# Reading a minibinder interface on a Bacteroides DUF4469 protein

The target is a DUF4469 domain-containing protein from Bacteroides.

Target sequence: MEVPVITGVYDPLSRRYDGTITSQAPIIVSGRHLDMLDLNNIRLCLAAAVDYDNVIEVLHVYKYAHNQVIVSLPVLMPGEYFPAVKIIKKQCEDAIYIFPVSWVVMPEGHERREYYPCCTEIGK

Starting binder sequence: SMEVLEAFLKDMDKSDGKLEKIIEFLRSQMSNYSEEEQEAVRRMLKVAEGENDLDALAFLIQAAVNAEKGDLEGLERFVNRAINR

Co-folded model of the target and the binder:
Amino acid sequence: MEVPVITGVYDPLSRRYDGTITSQAPIIVSGRHLDMLDLNNIRLCLAAAVDYDNVIEVLHVYKYAHNQVIVSLPVLMPGEYFPAVKIIKKQCEDAIYIFPVSWVVMPEGHERREYYPCCTEIGK
Amino acid sequence: SMEVLEAFLKDMDKSDGKLEKIIEFLRSQMSNYSEEEQEAVRRMLKVAEGENDLDALAFLIQAAVNAEKGDLEGLERFVNRAINR
């Protein structure tokens, strides 16, 4: 069974590829085996950095390719998120696989600057 | 109209969710929208007919999701974004 792998994101509203995402808006997610999402109880989620154990399911995944999907995001508070795949198990706890990519929801009206350059250096 | 939208969104996973089906769904619901919303959808249809644009598709899918949730303001917002991208 091929497991989804998430490697990148494009945010159409801000036109950024640096991990910026927008609450309640669509994003385009890149990776491998993304056509497996919503099959075999495999769900795309986000793990908020401030509440890592409480993953947030996306609203909808439109699967048009193996390596790219369009994702409809729910309400997200400003902050850092990690994409995750949740595999729902019948008789045990769900398995959650969190990918080593960091996505950022900016505060309303705020544009990304050196403060959040792909979340590698939070400018202090 | 809500039940029809819900059925359409469930079918998107089964039917590849192609842009053409989203356009046909919005066209079939046209009479249920206000005149301003109808004009926004007509403008979106003109833009979408000649393009296979992923940004526009993403915005139209979000519009459909918002409409299913009863968020008509969100529907119009993303139809307009698809037109003016």

Nothing here rests on measurement: every structure and every effect on binding is a computed prediction.

## Helices 4 and 5 and the target's nonpolar patch

Problem: What is the predicted net effect on binding of the binder substitution A58→Q?

Solution: A large net loss. In helix 4, A58 rests against target P26 and I70, whereas the glutamine variant has no reliable modelled pose. A longer, polar side chain probably fits poorly in this tight, nonpolar spot.

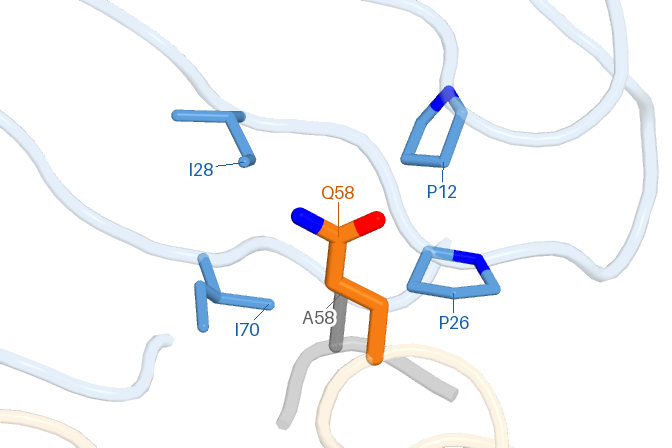
A58→Q near target P26, I28 and I70, with the old side chain gray, the new one orange and target residues blue. The close-ups each come from a single predicted structure, whose polar contacts are dashed; a bond that most other predictions lack is treated as absent in the text.

Problem: Is M12→L + R81→V predicted to make the binder stickier?

Solution: Yes, much stickier, and both substitutions are carried forward. Binder position 12, in helix 1, has no lasting target contact with either side chain, while position 81, in helix 5, touches target L13 with both. These contacts do not explain the gain.

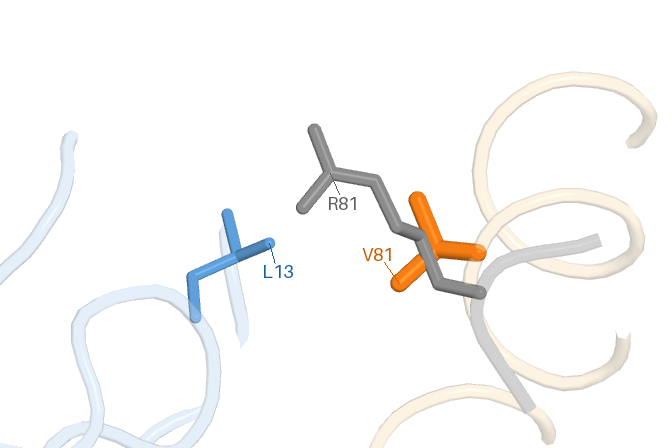
R81→V beside target L13.

Problem: What is the expected affinity change for F59→S + K69→Q?

Solution: A large decrease. In helix 4, F59 covers target P12, L13 and P26, and K69 meets target L59. The variant cannot be placed with confidence. Stripping an aromatic ring from that nonpolar patch is a plausible cause, though neither substitution is tested alone.

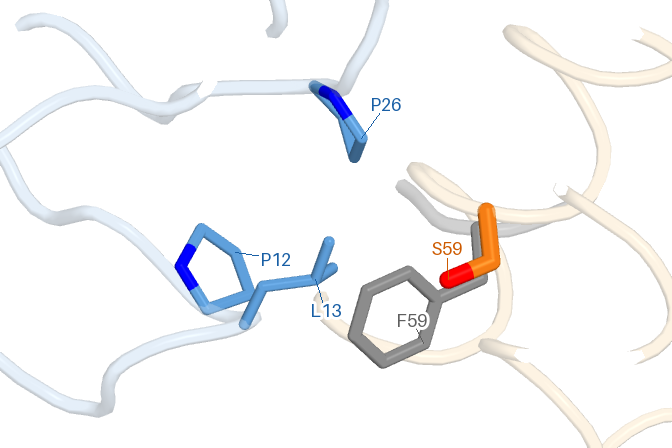
F59→S beside target P12, L13 and P26.

Problem: Is A58→L + F78→Y tolerated without loss of predicted affinity?

Solution: No, much affinity is lost. Binder L58 adds target P12 and I28 to alanine's contacts. In helix 5, Y78 keeps phenylalanine's contacts with target L13, A25 and P26 and hydrogen-bonds to the Q24 backbone. The binder shifts, however, so the added contacts may reflect crowding.

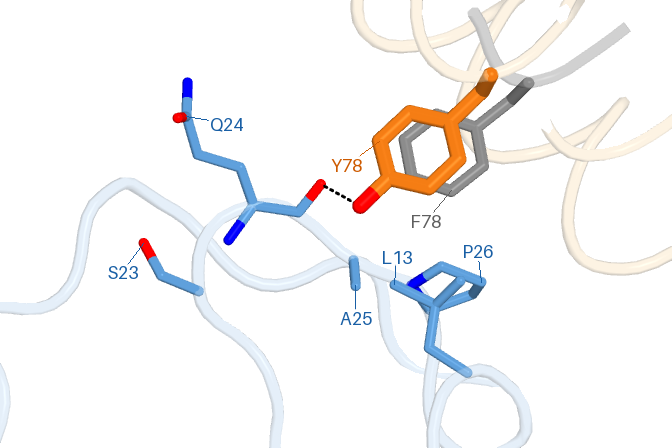
F78→Y among target L13, Q24, A25 and P26.

## Helix 1 and the start of helix 4

Problem: Does D13→E + L54→R + V81→R improve predicted binding?

Solution: No, it is a regression. Binder L54, in helix 4, lies against target I28 and Y64, but arginine keeps only I28. Binder position 13 still lacks a stable contact, and 81 still touches target L13. A charge may suit position 54 poorly, but its effect is not isolated.

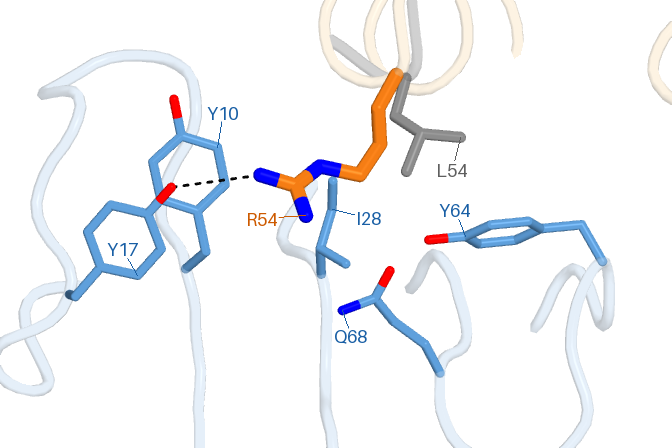
L54→R near target I28 and Y64.

Problem: Would D13→S + E37→Q be expected to bind less well than the best design so far?

Solution: Yes, less well. The substitutions remove negative charges from helices 1 and 3. Neither position holds a steady contact with the target before or after, so the contacts leave the loss unexplained.

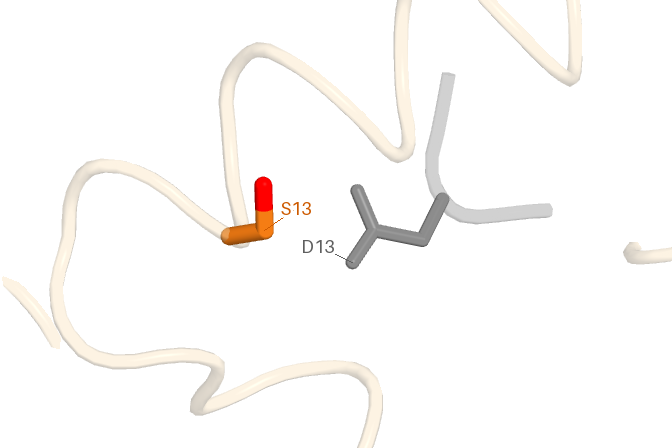
D13→S, with the old binder overlaid on the new pose and no target residue close enough to draw.

Problem: What net effect on binding is predicted for D13→E alone?

Solution: A net loss. Unlike aspartate, the longer glutamate reaches target Y62 and K63 and hydrogen-bonds to the K63 backbone. Elsewhere, binder F78 gains contact with target Q24, while binder Q62 loses its hydrogen bond to target S72. The new contacts may come at a cost to the fit of helix 4.

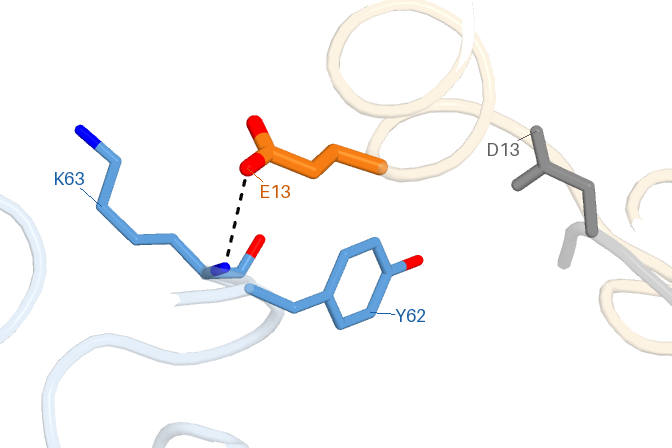
D13→E near target Y62 and K63, with the old binder overlaid on the new pose.

Problem: Does K14→R + D55→N make the modelled binder stickier?

Solution: No, less sticky. Binder D55 hydrogen-bonds to target Y10 and touches P12; asparagine keeps only P12, perhaps because a neutral amide accepts that bond less well. Binder position 14 has no lasting contact either way. Binder L12 and L57 gain contact with target Y62, but the bond to target S72 is lost, so the cause is uncertain.

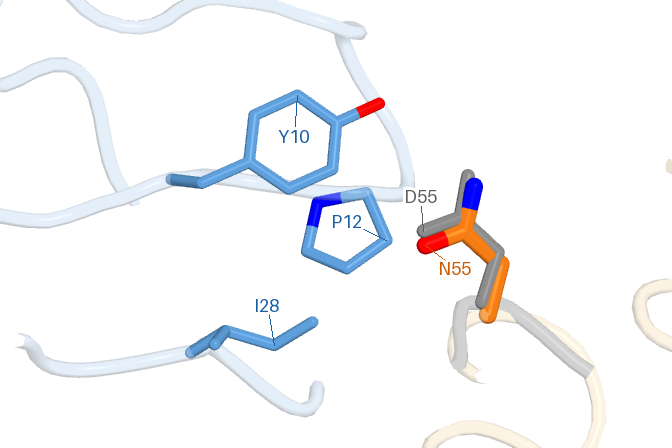
D55→N beside target Y10, P12 and I28.

## Along the target strand from L59 to Y64

Problem: What affinity change is expected for V65→F?

Solution: A decrease. In helix 4, V65 fits against target L59, H60 and S72. Phenylalanine loses S72, while binder Q62 and K69 lose target A25 and L59, respectively. The bulky ring probably props this part of the helix away from the surface.

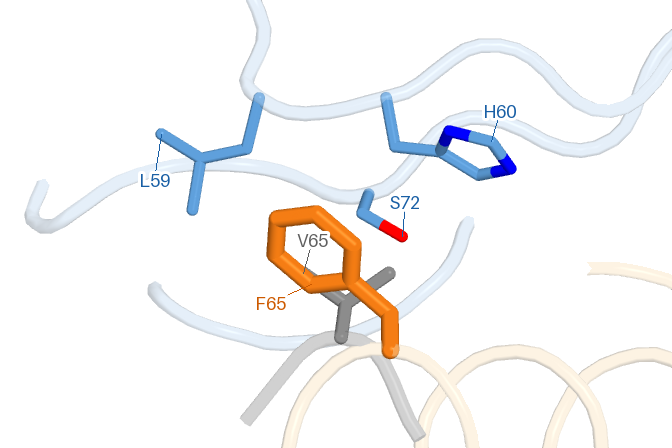
V65→F beside target L59, H60 and S72.

Problem: Is K18→G tolerated without loss of computed affinity?

Solution: No, affinity is lost. In the best design so far, this helix 2 lysine has no stable target contact, and glycine only grazes target Y62. Helix 1 gains contacts with target H60 and Y62, while binder Q62 loses its bond to target S72. Glycine's flexibility may loosen helix 2.

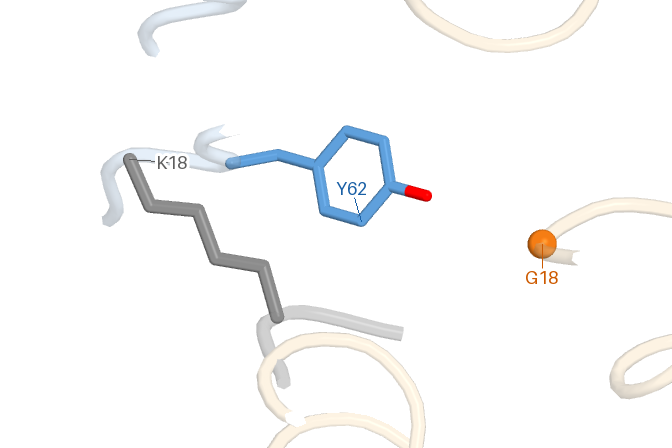
K18→G near target Y62, with the old binder overlaid on the new pose.

## Helix 4 and its flanking helices

Problem: Does V81→R represent an improvement in predicted binding?

Solution: Yes, a large one, and it is carried forward. Valine touches only target L13. Arginine also reaches target T22, hydrogen-bonds to the S23 backbone and forms a salt bridge with E108, so its length and charge seem well matched here. Binder L9 and L12 settle against target Y62 as well. The bond to target S72 disappears, suggesting that it is dispensable.

This variant differs from the start only by M12→L, which points to leucine as the source of the earlier predicted gain.

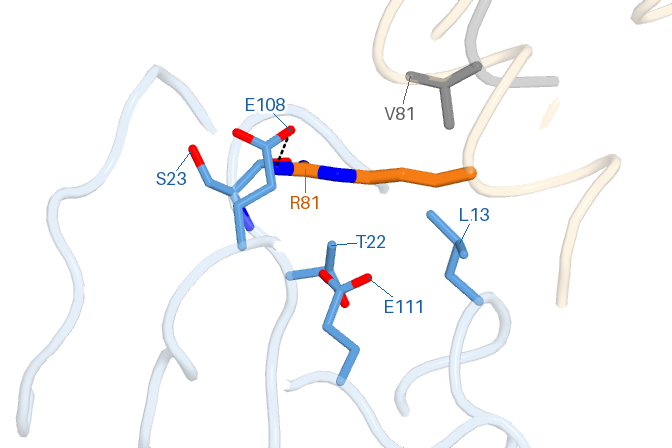
V81→R near target L13, T22, S23 and E108, with the old binder overlaid on the new pose.

Problem: Would L54→I + I61→L be predicted to bind less well than the best design so far?

Solution: Yes, far less well. Binder position 54 keeps target I28, Y64 and I70, and position 61 keeps target Y62 while adding I70. However, binder L9 and D13 lose their hold on target Y62. Altered branching in helix 4 may disturb neighbouring packing even though the side chains stay equally large.

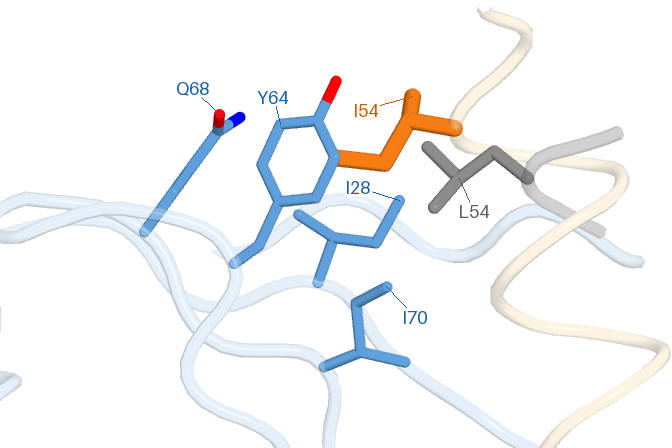
L54→I among target I28, Y64 and I70.

Problem: What is the computed net effect of L9→M on binding?

Solution: Essentially none, so L9 stays. Either side chain in this helix 1 position lies against target H60 and Y62. Flexible, nonpolar methionine appears to do the same job as leucine.

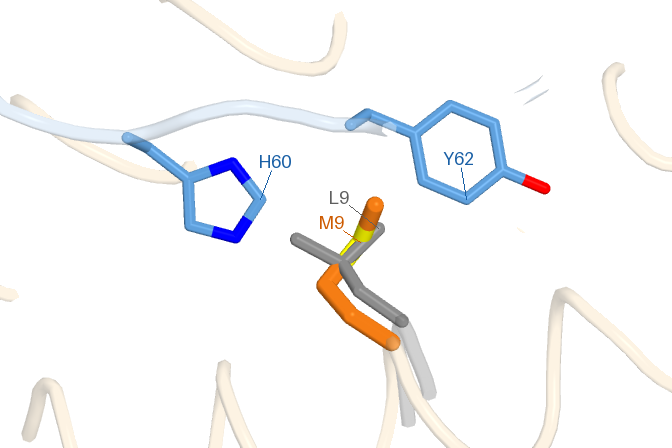
L9→M beside target H60 and Y62.

Problem: Is D13→E + N66→L + K69→N expected to make the binder stickier?

Solution: Yes, stickier, and all three are carried forward. Binder D13 has a backbone hydrogen bond to target Y62; E13 instead lies against target Y62 and K63 and bonds to the K63 backbone, while binder L12 gains a backbone bond to target Y62. In helix 4, position 66 only brushes target Q24 and L59 either way, and position 69 loses a faint contact with L59.

Since D13→E alone lowers predicted binding in an earlier design, the gain may depend on its companions or on binder R81.

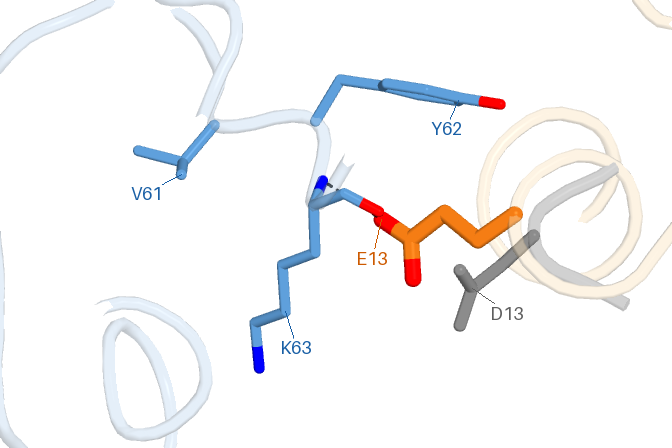
D13→E beside target V61, Y62 and K63.

## The target loop from T22 to A25

Problem: What is the expected affinity change for Q62→T?

Solution: None to speak of, so Q62 stays. This helix 4 glutamine hydrogen-bonds to the backbones of target Q24 and L73. The shorter threonine bonds to target S72 instead and still touches A25 and P26. One polar arrangement apparently compensates for the other.

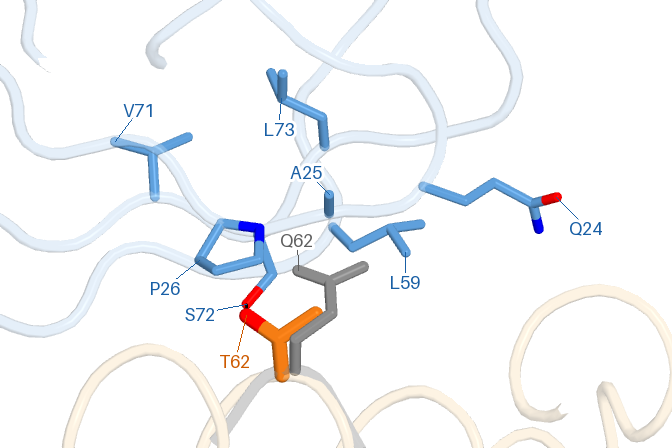
Q62→T among target Q24, A25, P26, S72 and L73.

Problem: Is R81→Y + N84→D tolerated without loss of predicted affinity?

Solution: Yes, affinity is about unchanged, though the pair is not kept. Binder Y81 retains target L13 and T22 but gives up the S23 hydrogen bond and E108 salt bridge. Binder position 84 has no lasting contact either way. Given valine's poorer result, reach may matter more than charge at 81.

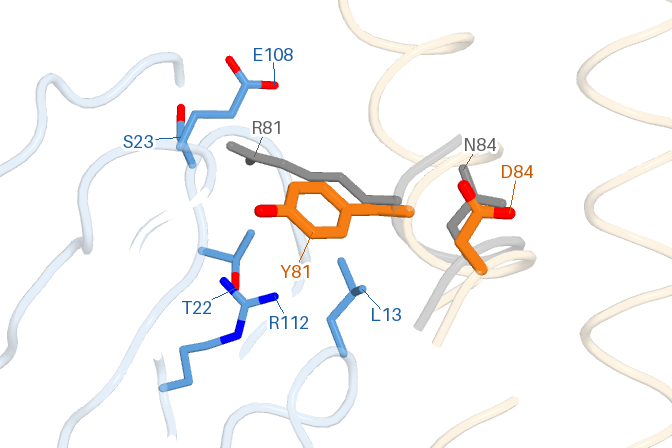
R81→Y + N84→D, with target L13, T22, S23 and E108.

## The centre of the interface and its surroundings

Problem: Does L9→R + K18→Y + A58→V improve modelled binding?

Solution: No, it is a large regression. Binder R9 loses target H60, and binder Y18 trades lysine's bond to target Y62 for one to the Y64 backbone. Binder V58 adds target P12 and I28, the pose moves, and binder L12 and E13 lose their hydrogen bonds. Crowding at 58 would fit the earlier variants, but any of the three could contribute.

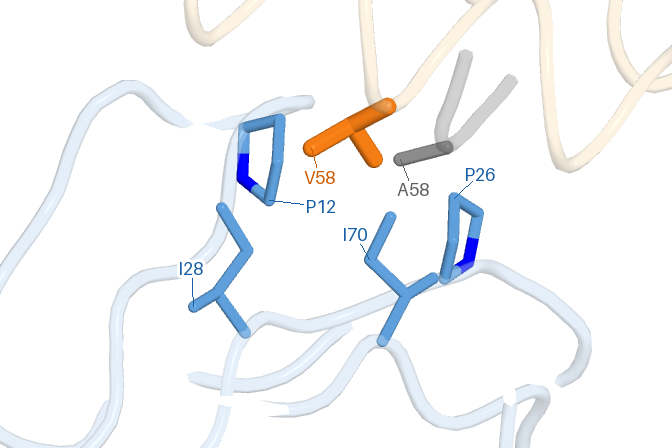
A58→V among target P12, P26, I28 and I70.

Problem: Would E24→A + N52→S be expected to bind less well than the best design so far?

Solution: No, about as well, and neither is kept. These binder positions, in helix 2 and a loop, make no stable target contact before or after. Binder K10 gains a salt bridge to target D38, possibly offset by binder E13 approaching the same negative charge.

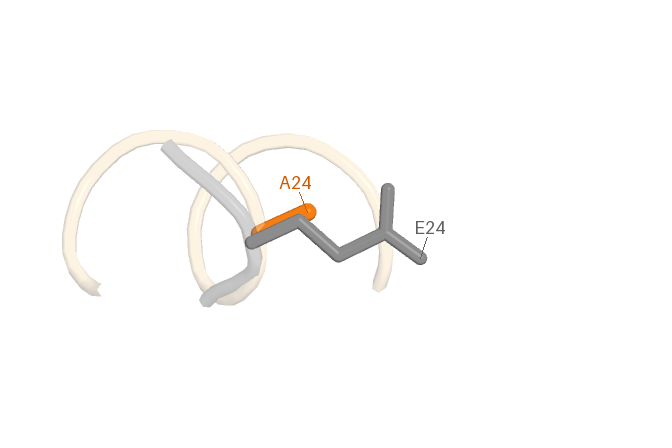
E24→A, with no target residue close enough to draw.

Problem: What net effect on binding is predicted for A58→W + G74→H?

Solution: A large net loss. Binder W58 leaves alanine's site on target P26 and I70 for Y10, I28 and Y64. The binder repositions, and helix 1 loses contacts with target H60 and Y62. Position 74, in helix 5, only skims target Q24 either way, making tryptophan's bulk the likelier cause.

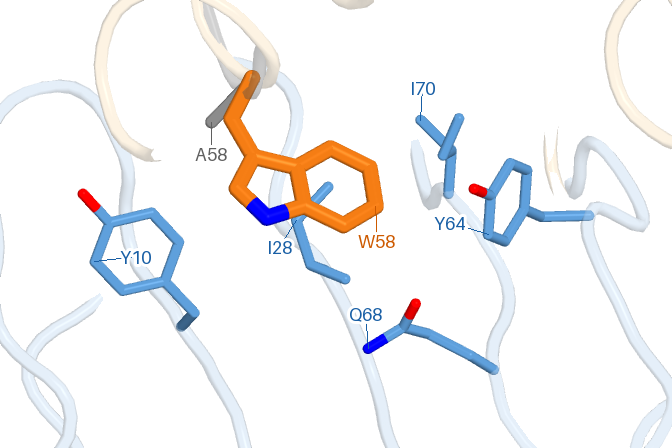
A58→W near target Y10, I28, Y64 and I70, with the old binder overlaid on the new pose.

## The whole interface

The best design overall carries M12→L + D13→E + N66→L + K69→N and is predicted to bind far better than the start.

Final binder sequence: SMEVLEAFLKDLEKSDGKLEKIIEFLRSQMSNYSEEEQEAVRRMLKVAEGENDLDALAFLIQAAVLAENGDLEGLERFVNRAINR

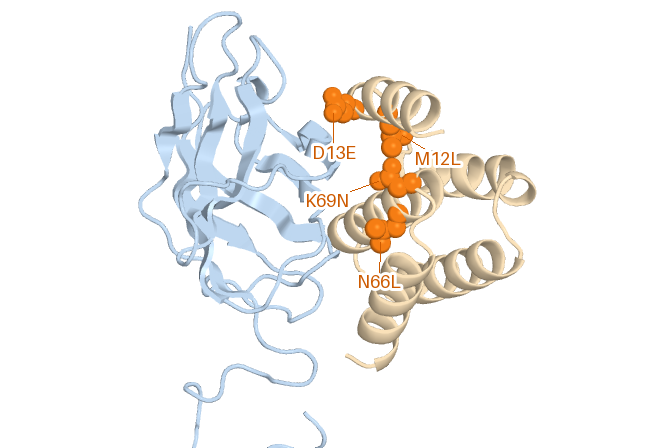
The final complex, with the target pale blue, the binder pale orange and side chains that differ from the start as orange spheres.

The predictions favor a closely fitted, mostly nonpolar helix 4. Binder L54, L57 and I61 cover the target's I28, Y62, Y64 and I70 surface, and a small alanine at 58 sits against target P26 and I70. Aromatic binder residues F59 and F78 cover target L13 and P26, and valine suits binder position 65. Binder D55 bonds to target Y10, while either glutamine or threonine supplies hydrogen bonding at binder position 62.

On the binder's flanks, they favor leucine at 12 and leucine or methionine at 9 against target Y62, plus a long side chain at 81 that reaches target L13 and T22. Binder E13 is favored only in combination with L66 and N69, with R81 present.

They argue against phenylalanine at binder position 65, glycine at 18, valine at 81 and, above all, added bulk at 58, where every variant with a larger residue fares far worse. Changes to binder L54, D55, F59, I61 and F78 also call for caution, although each is tested only alongside other substitutions.